# Antibody variants against a pyridoxamine 5'-phosphate oxidase domain protein

The target is a pyridoxamine 5'-phosphate oxidase N-terminal domain-containing protein from the Terrabacteria group.

Target sequence: MTVPDESTPFGAQVARRLADEHVIWLTTLGADGTPQPNPVWFLWQDSTFLIYTMPAAKRLAHLARNPRVALNFNSTDTGGEVAVFTGTARVGEPVSAETVADYVRKYTQGFVDIKMTEDEFFQTYSTPIHITPDRLRGF

Starting antibody Fv (heavy chain H: and light chain L:, each numbered sequentially): VH: QVELVQSGAEVKKPGESLKISCKGSGYDFSKRSIGWVRQAPGKGLEWMGIIFLFVNIIRYSPSFQGQVTISADKSISTAYLQWSSLKASDTAMYYCATTGGQQRGLAYWGQGTLVTVSS VL: DIALTQPASVSGSPGQSITISCTGTSSDSDTYPFISWYQQHPGKAPKLMIYDVSNRPSGVSNRFSGSKSGNTASLTISGLQAEDEADYYCSSYIIALLAYVFGGGTKLTVL

Predicted structure:
């Protein structure tokens, strides 16, 4: 099943958010099974989330034990516009130069906002995570 | 010690192709960036572009987009700057430099490659 | 139109202090957050003297210091020596351009 299903109004709205929004919450499971949500930058491409993280990030140990994740966008202030994905993470697979260029294009203003060079960003957040969603829920 | 060693001086005619090299040693080449800087005779330094080997991206200054090709061969720790058709205005010293562990400055520089393009 | 402007030349006598300025053409001082300075002797590659406005790399004399106020950065060389005679370039990484920009360079003469 394709996620999101763009033939529905909800799925079409979520597809726009995947293209336009800059932050999503990634939840991984800690060693004791506790859910650990964190905001992340992502590129949505080829029905896959691309996230860069630090090589020493605790979430990498979480994913090594259990690659199942949830991702959710922020809701509105009253709890509307809900979109929640579940999926499976793959860590460290190479990213093509074209896809990296697309990621940088999306986040050039982000680099300005956090005052990081492109070189500094990728030396710091050097581990790619690829997430393939299998379910989407919300309203 | 980090070291960048560039290929030797070149004398060329307009219209000829050229590929110059920059070999890095003393660090993990594949986890760094190599930038290229031009200095025309008697002129200042100009940023040309960079290959970011860690994430497989090449980025050109707008003034040099389409004018040169930046590439690398990680297996021999070497970056390249290449012209398909040289112009007399390409006469300059060309430096490679790394953005190294001092992420916000060009910490290590090659010795330069002088390229002379004349009829 | 993002550029860095330097004086064409400065001079000083041995033992004196001199300052070289580097002024950004953008009025937004946040455009130039990562100022660096390079020393270049004739026939030699540039050498990084100051990065990130005020930090000295290992092996650079503490006679060299950097500062920034608004969109103007300064390189100060105290206790001038004959060996300091060189060209000096400021540079900044411009995040919005994903590129470095260099100033036009300043020739320092030690009289």
């Amino acid at each position: 099943m394709t996620v999101p299903d763009e033939s529905t109004p909800f799925g079409a709205q979520v597809a726009r958010r995947l293209a336009d929004e800059h932050v999503i919450w990634l939840t991984t499971l800690g060693a004791d099974g506790t859910p650990q949500p964190n905001p992340v930058w992502f590129l949505w491409q080829d029905s896959t989330f691309l996230i860069y993280t630090m090589p020493a990030a605790k979430r990498l140990a979480h994913l090594a034990r259990n690659p199942r994740v949830a991702l959710n966008f922020n809701s509105t202030d009253t709890g509307g516009e809900v979109a929640v994905f579940t999926g499976t993470a793959r860590v460290g697979e190479p990213v093509s130069a074209e896809t990296v260029a697309d990621y940088v294009r999306k986040y050039t203003q982000g680099f300005v906002d956090i005052k990081m060079t492109e070189d500094e960003f990728f030396q710091t957040y050097s581990t790619p995570i690829h997430i393939t969603p299998d379910r989407l829920r919300g309203f | 010690q980090v070291e960048l060693v560039q290929s030797g001086a070149e004398v060329k005619k307009p219209g000829e192709s050229l590929k110059i090299s920059c070999k890095g040693s003393g660090y993990d080449f594949s986890k760094r960036s190599i930038g290229w800087v031009r200095q025309a005779p008697g002129k200042g330094l100009e940023w040309m572009g960079i290959i970011f080997l860690f994430v497989n991206i090449i980025r050109y200054s707008p003034s040099f987009q389409g004018q040169v090709t930046i590439s690398a061969d990680k297996s021999i720790s070497t970056a390249y700057l290449q012209w398909s058709s040289l112009k007399a205005s390409d006469t300059a010293m060309y430096y490679c430099a790394t953005t190294g562990g001092q992420q916000r400055g060009l910490a290590y520089w090659g010795q330069g490659t002088l390229v002379t393009v004349s009829s | 139109d993002i550029a860095l402007t330097q004086p064409a030349s400065v001079s000083g006598s041995p033992g004196q202090s001199i300052t070289i300025s580097c002024t950004g053409t953008s009025s937004d001082s946040d455009t130039y957050p990562f100022i660096s300075w390079y020393q270049q002797h004739p026939g030699k590659a540039p050498k990084l003297m100051i990065y990130d406005v005020s930090n000295r790399p290992s092996g650079v004399s503490n006679r060299f210091s950097g500062s920034k106020s608004g969109n103007t950065a300064s390189l100060t060389i105290s206790g001038l020596q004959a060996e300091d005679e060189a060209d000096y370039y400021c540079s900044s990484y411009i995040i919005a351009l994903l590129a470095y920009v260099f100033g036009g360079g300043t020739k320092l003469t030690v009289l």

All structures and binding effects described here are computed predictions, not laboratory measurements.

1. What does L:Y93F do in CDR-L3? The starting design, the first baseline, has no reliable modelled position on the target, so what L:Tyr93 touches is unknown. Result: Predicted affinity is lower, and the tyrosine stays. The mutant cannot be placed reliably either. Phenylalanine keeps the ring and removes only the hydroxyl, which suggests that this hydrogen-bonding group is useful.

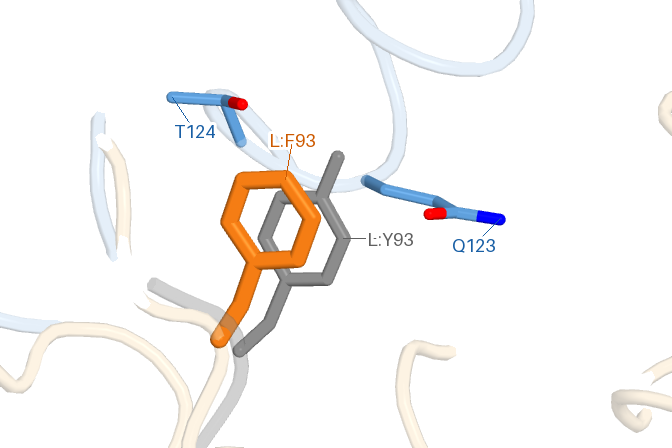
L:Y93F, with the old side chain in gray overlaid on the new one in orange, and target Gln123 and Thr124 in blue. Each close-up shows one of several predicted models, with close polar atoms joined by dashes; the text follows the consensus of the predictions, so the two can differ.

2. How does H:F54S, which trades an aromatic ring in CDR-H2 for a small polar group, compare with the baseline? The partners of H:Phe54 are likewise undefined. Result: The calculation disfavors the change. The mutant's binding geometry is uncertain, but the loss of a broad nonpolar surface for packing is a plausible cost.

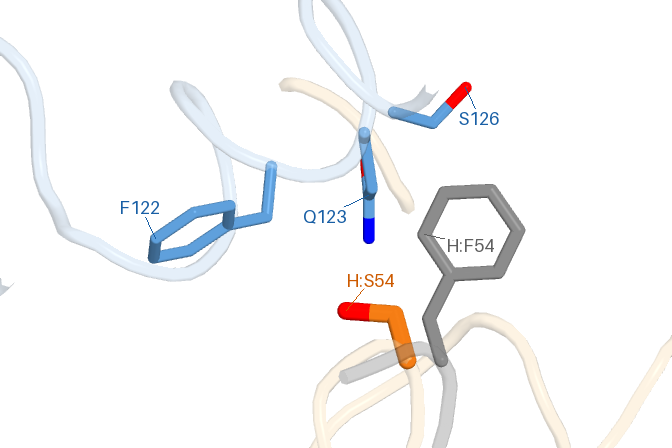
H:F54S, shown with target Phe122, Gln123 and Ser126.

3. What if L:Tyr93, whose contacts are unknown, loses its ring but keeps a hydroxyl through L:Y93S? Result: This mutant is a poorer predicted binder, again without a dependable placement. Since phenylalanine also falls short, the position probably needs both features of tyrosine, with the ring holding the hydroxyl farther out than serine can.

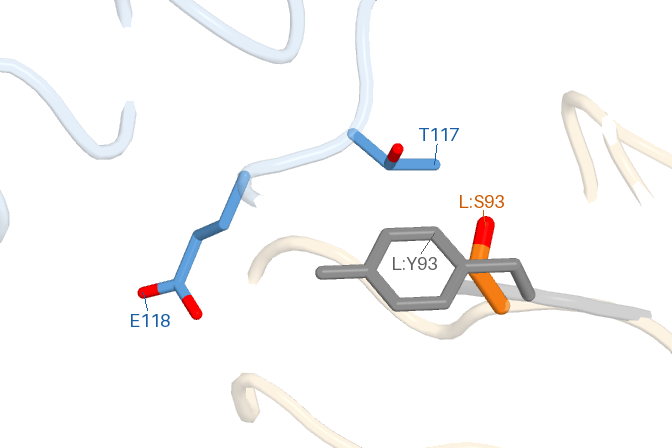
L:Y93S, shown with target Thr117 and Glu118.

4. What follows from adding a hydroxyl to a CDR-L1 ring with L:F34Y? No target partner can be assigned to L:Phe34 in the baseline. Result: The mutant underperforms in silico, and its orientation on the target is unresolved. One possible reason is that the hydroxyl must shed water without finding a hydrogen bond in return.

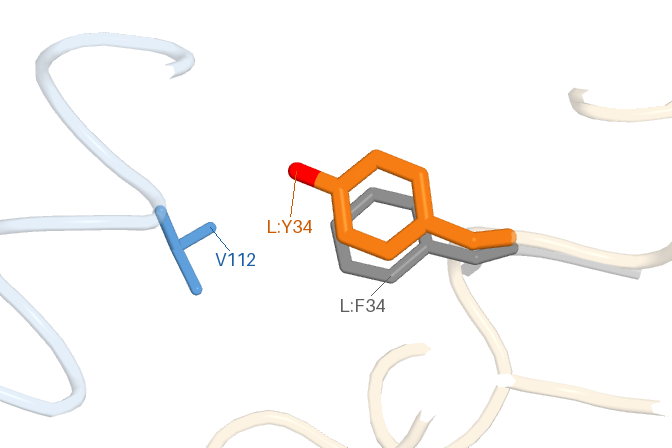
L:F34Y in an overlay of the two designs, with target Val112.

5. How does CDR-L3 respond when L:A96V enlarges a methyl side chain into a branched one? The surroundings of L:Ala96 in the complex are uncertain. Result: Predicted affinity is lower, so alanine remains. There are no trustworthy contacts to explain this, although valine may crowd its neighbors or restrict the loop's backbone.

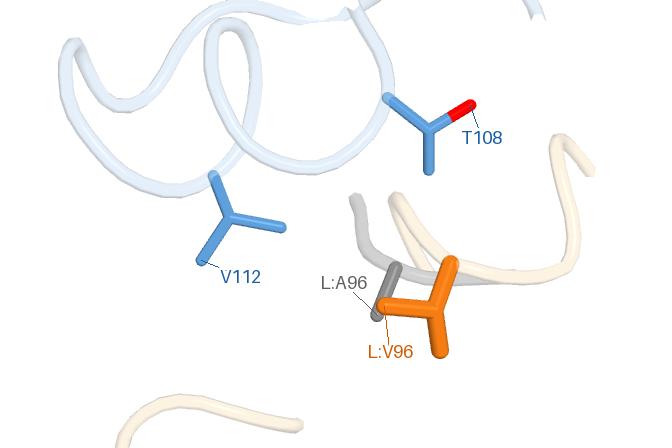
L:A96V, shown with target Thr108 and Val112.

6. What happens one residue earlier in that loop, with L:I95P? The baseline gives no firm contacts for L:Ile95. Result: Proline is disfavored by the calculation, and the complex remains poorly defined. The change removes a projecting hydrophobic side chain and also constrains the backbone, and either effect could account for the loss.

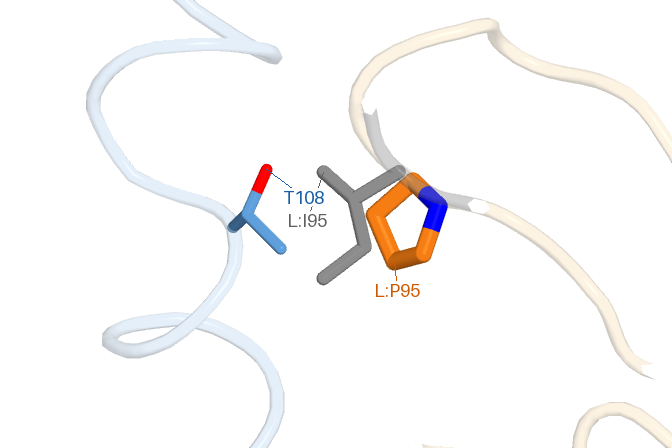
L:I95P in an overlay of the two designs, with target Thr108.

7. How does proline fare farther along CDR-L3, as L:L98P? What L:Leu98 touches in the baseline cannot be established. Result: Predicted affinity is about the same, and the change is not carried forward. L:Pro98 only grazes target Glu118. This position appears to tolerate a backbone constraint more readily than position 95 of the same loop.

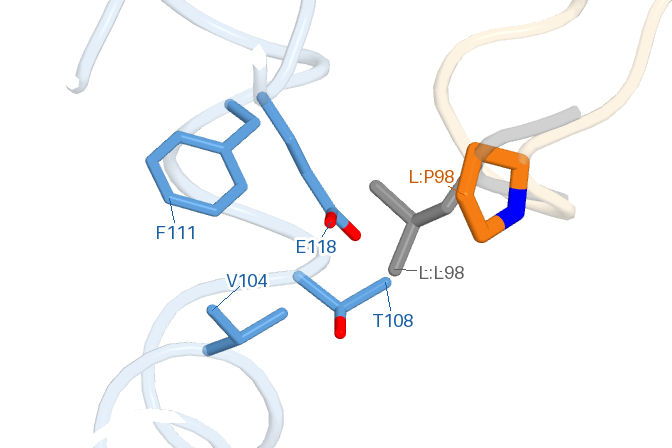
L:L98P, shown with target Val104, Thr108, Phe111 and Glu118.

8. What is the effect of H:S33Y, which puts a large aromatic side chain into CDR-H1? The small H:Ser33 has no established target partner. Result: The mutant is a poorer predicted binder than the baseline. It yields no credible binding arrangement, so a lack of room for the ring is only a conjecture.

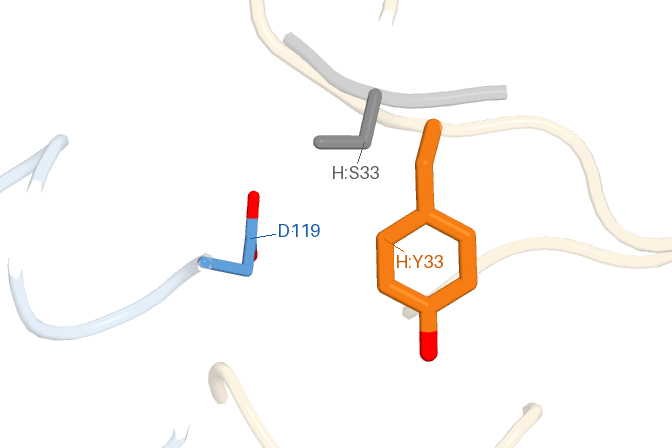
H:S33Y, shown with target Asp119.

9. What comes of exchanging a flexible, positively charged CDR-H3 side chain for a neutral ring through H:R104Y? The baseline leaves the contacts of H:Arg104 unresolved. Result: Tyrosine underperforms in silico, and arginine is kept. The mutant's contacts are also unclear, but the outcome suggests that arginine's charge or reach matters here.

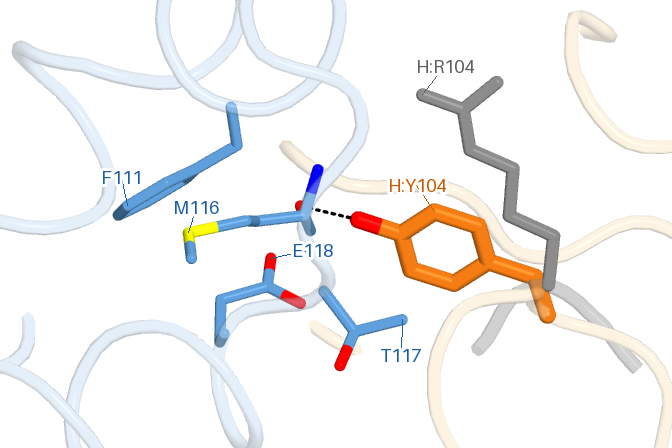
H:R104Y in an overlay of the two designs, with target Phe111, Met116, Thr117 and Glu118.

10. How does H:N56D, which adds a negative charge to CDR-H2 with little difference in shape, affect the design? H:Asn56 cannot be located confidently against the target. Result: Predicted affinity is lower, and the mutant's placement is just as doubtful. A carboxylate is harder to pull out of water than an amide, which may make it less suitable at this site.

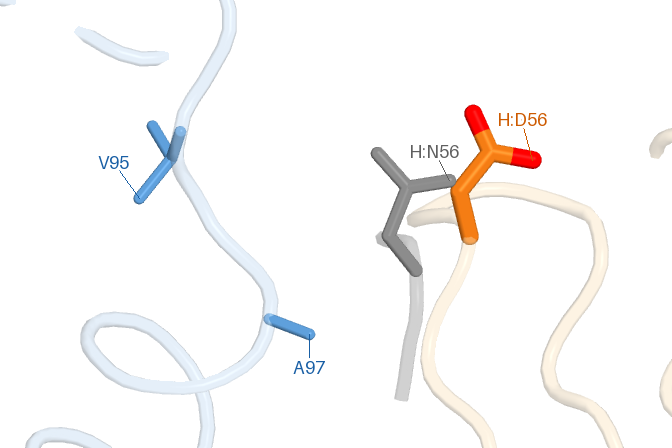
H:N56D, shown with target Val95 and Ala97.

11. What does L:L98N do by putting a polar amide in place of a similarly sized hydrophobic group in CDR-L3? The baseline is still the starting design, with the partners of L:Leu98 unknown. Result: The two designs are about level in the calculation, and leucine stays. L:Asn98 makes no consistent contact with the target. Together with the proline mutant, this suggests that the side chain matters little in this background.

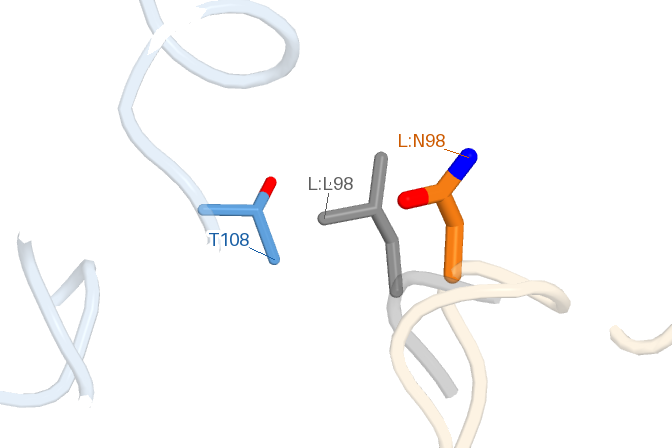
L:L98N in an overlay of the two designs, with target Thr108.

12. What happens when H:N56G removes a CDR-H2 side chain altogether? As before, H:Asn56 has no defined contacts. Result: Predicted affinity is far higher, and this mutant becomes the baseline. H:Gly56 has no persistent contact with the target, so the benefit is probably indirect. Glycine may allow a backbone turn, or relieve crowding, in a way that neither asparagine nor aspartate can, helping its hydrophobic neighbors reach the target.

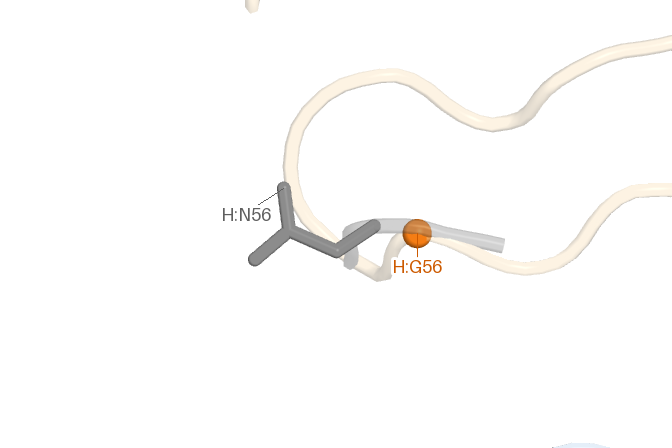
H:N56G in an overlay of the two designs, with no target residue near enough to be drawn.

13. With H:Gly56 in place, how does the CDR-H1 change H:K31L compare? In the baseline, H:Lys31 rests against target Gln123. Result: The mutant is a far poorer predicted binder, so lysine is retained. The antibody can no longer be positioned with confidence. A long side chain with a charged tip probably suits this polar spot better than the shorter, branched and wholly nonpolar leucine.

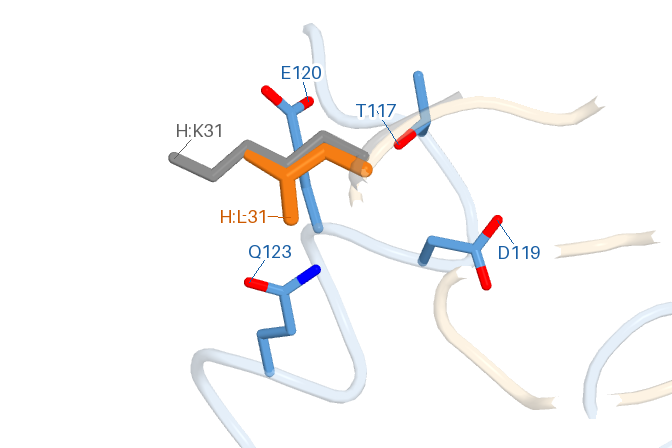
H:K31L overlaid on the baseline complex, with target Thr117, Asp119, Glu120 and Gln123.

14. What does lengthening a hydrophobic CDR-H2 side chain through H:V55L do? H:Val55 lies against target Phe122 in the baseline. Result: The mutant outperforms the baseline in silico by a wide margin, and the change is kept. H:Leu55 meets the same phenylalanine, while L:Ile95 gains a contact with target Glu118. Leucine's extra reach may improve the fit against the ring, and the new light-chain contact suggests a small adjustment in how the antibody sits.

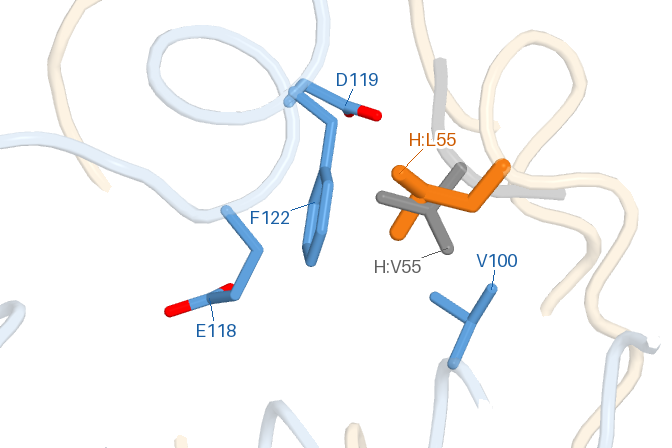
H:V55L, shown with target Val100, Glu118, Asp119 and Phe122.

The best design overall carries H:N56G and H:V55L. It is a far better predicted binder than the start, and its interface is modelled with moderate confidence.

Final sequence: VH: QVELVQSGAEVKKPGESLKISCKGSGYDFSKRSIGWVRQAPGKGLEWMGIIFLFLGIIRYSPSFQGQVTISADKSISTAYLQWSSLKASDTAMYYCATTGGQQRGLAYWGQGTLVTVSS VL: DIALTQPASVSGSPGQSITISCTGTSSDSDTYPFISWYQQHPGKAPKLMIYDVSNRPSGVSNRFSGSKSGNTASLTISGLQAEDEADYYCSSYIIALLAYVFGGGTKLTVL

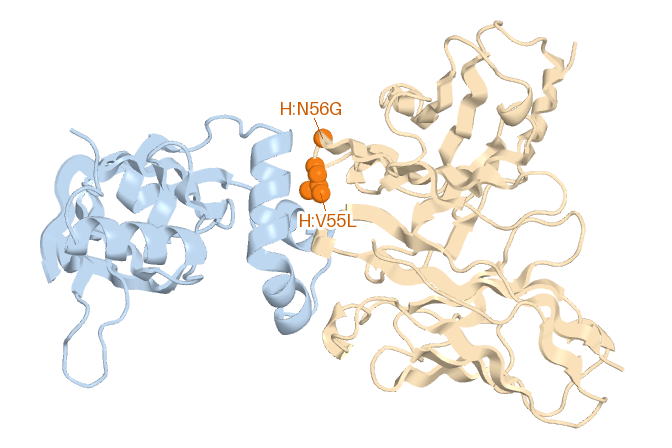
The whole final complex, with the target in pale blue, the antibody in pale orange and the changes H:N56G and H:V55L marked by orange spheres.

On this largely helical site, the predictions favor a hydrophobic CDR-H2 with a glycine inside it. In the final model, H:Phe54 lies against target Phe122 and Gln123, H:Leu55 shares target Phe122, and H:Ile57 covers target Ala97, Val100 and Ala101. Both large gains arise in this loop, one from a longer nonpolar side chain and one from having none at all.

Polar contacts flank that patch. H:Arg104 forms a salt bridge with target Glu118, hydrogen-bonds to the backbone of target Met116 and touches target Thr117. L:Tyr93 also hydrogen-bonds to target Glu118. These contacts offer a likely reason to keep arginine and tyrosine, although their replacements were tested only in the starting background. H:Lys31 meets target Gln123 through both packing and a backbone hydrogen bond, and H:Gln102 sits against target Glu120.

The light chain adds nonpolar packing, with L:Phe34 on target Val112 and L:Ile95 on target Thr108, Phe111 and Glu118. L:Leu98 touches target Ala101 and Val104, though it is replaceable in the starting design. H:Arg59 lies near the like-charged target Arg105, a possible repulsion that no mutant tests.

The predictions argue against removing the ring of H:Phe54, either the ring or the hydroxyl of L:Tyr93, or the long basic side chains of H:Lys31 and H:Arg104. They also disfavor added bulk at H:Ser33 and L:Ala96, a hydroxyl on L:Phe34, proline in place of L:Ile95, and asparagine or aspartate in place of H:Gly56.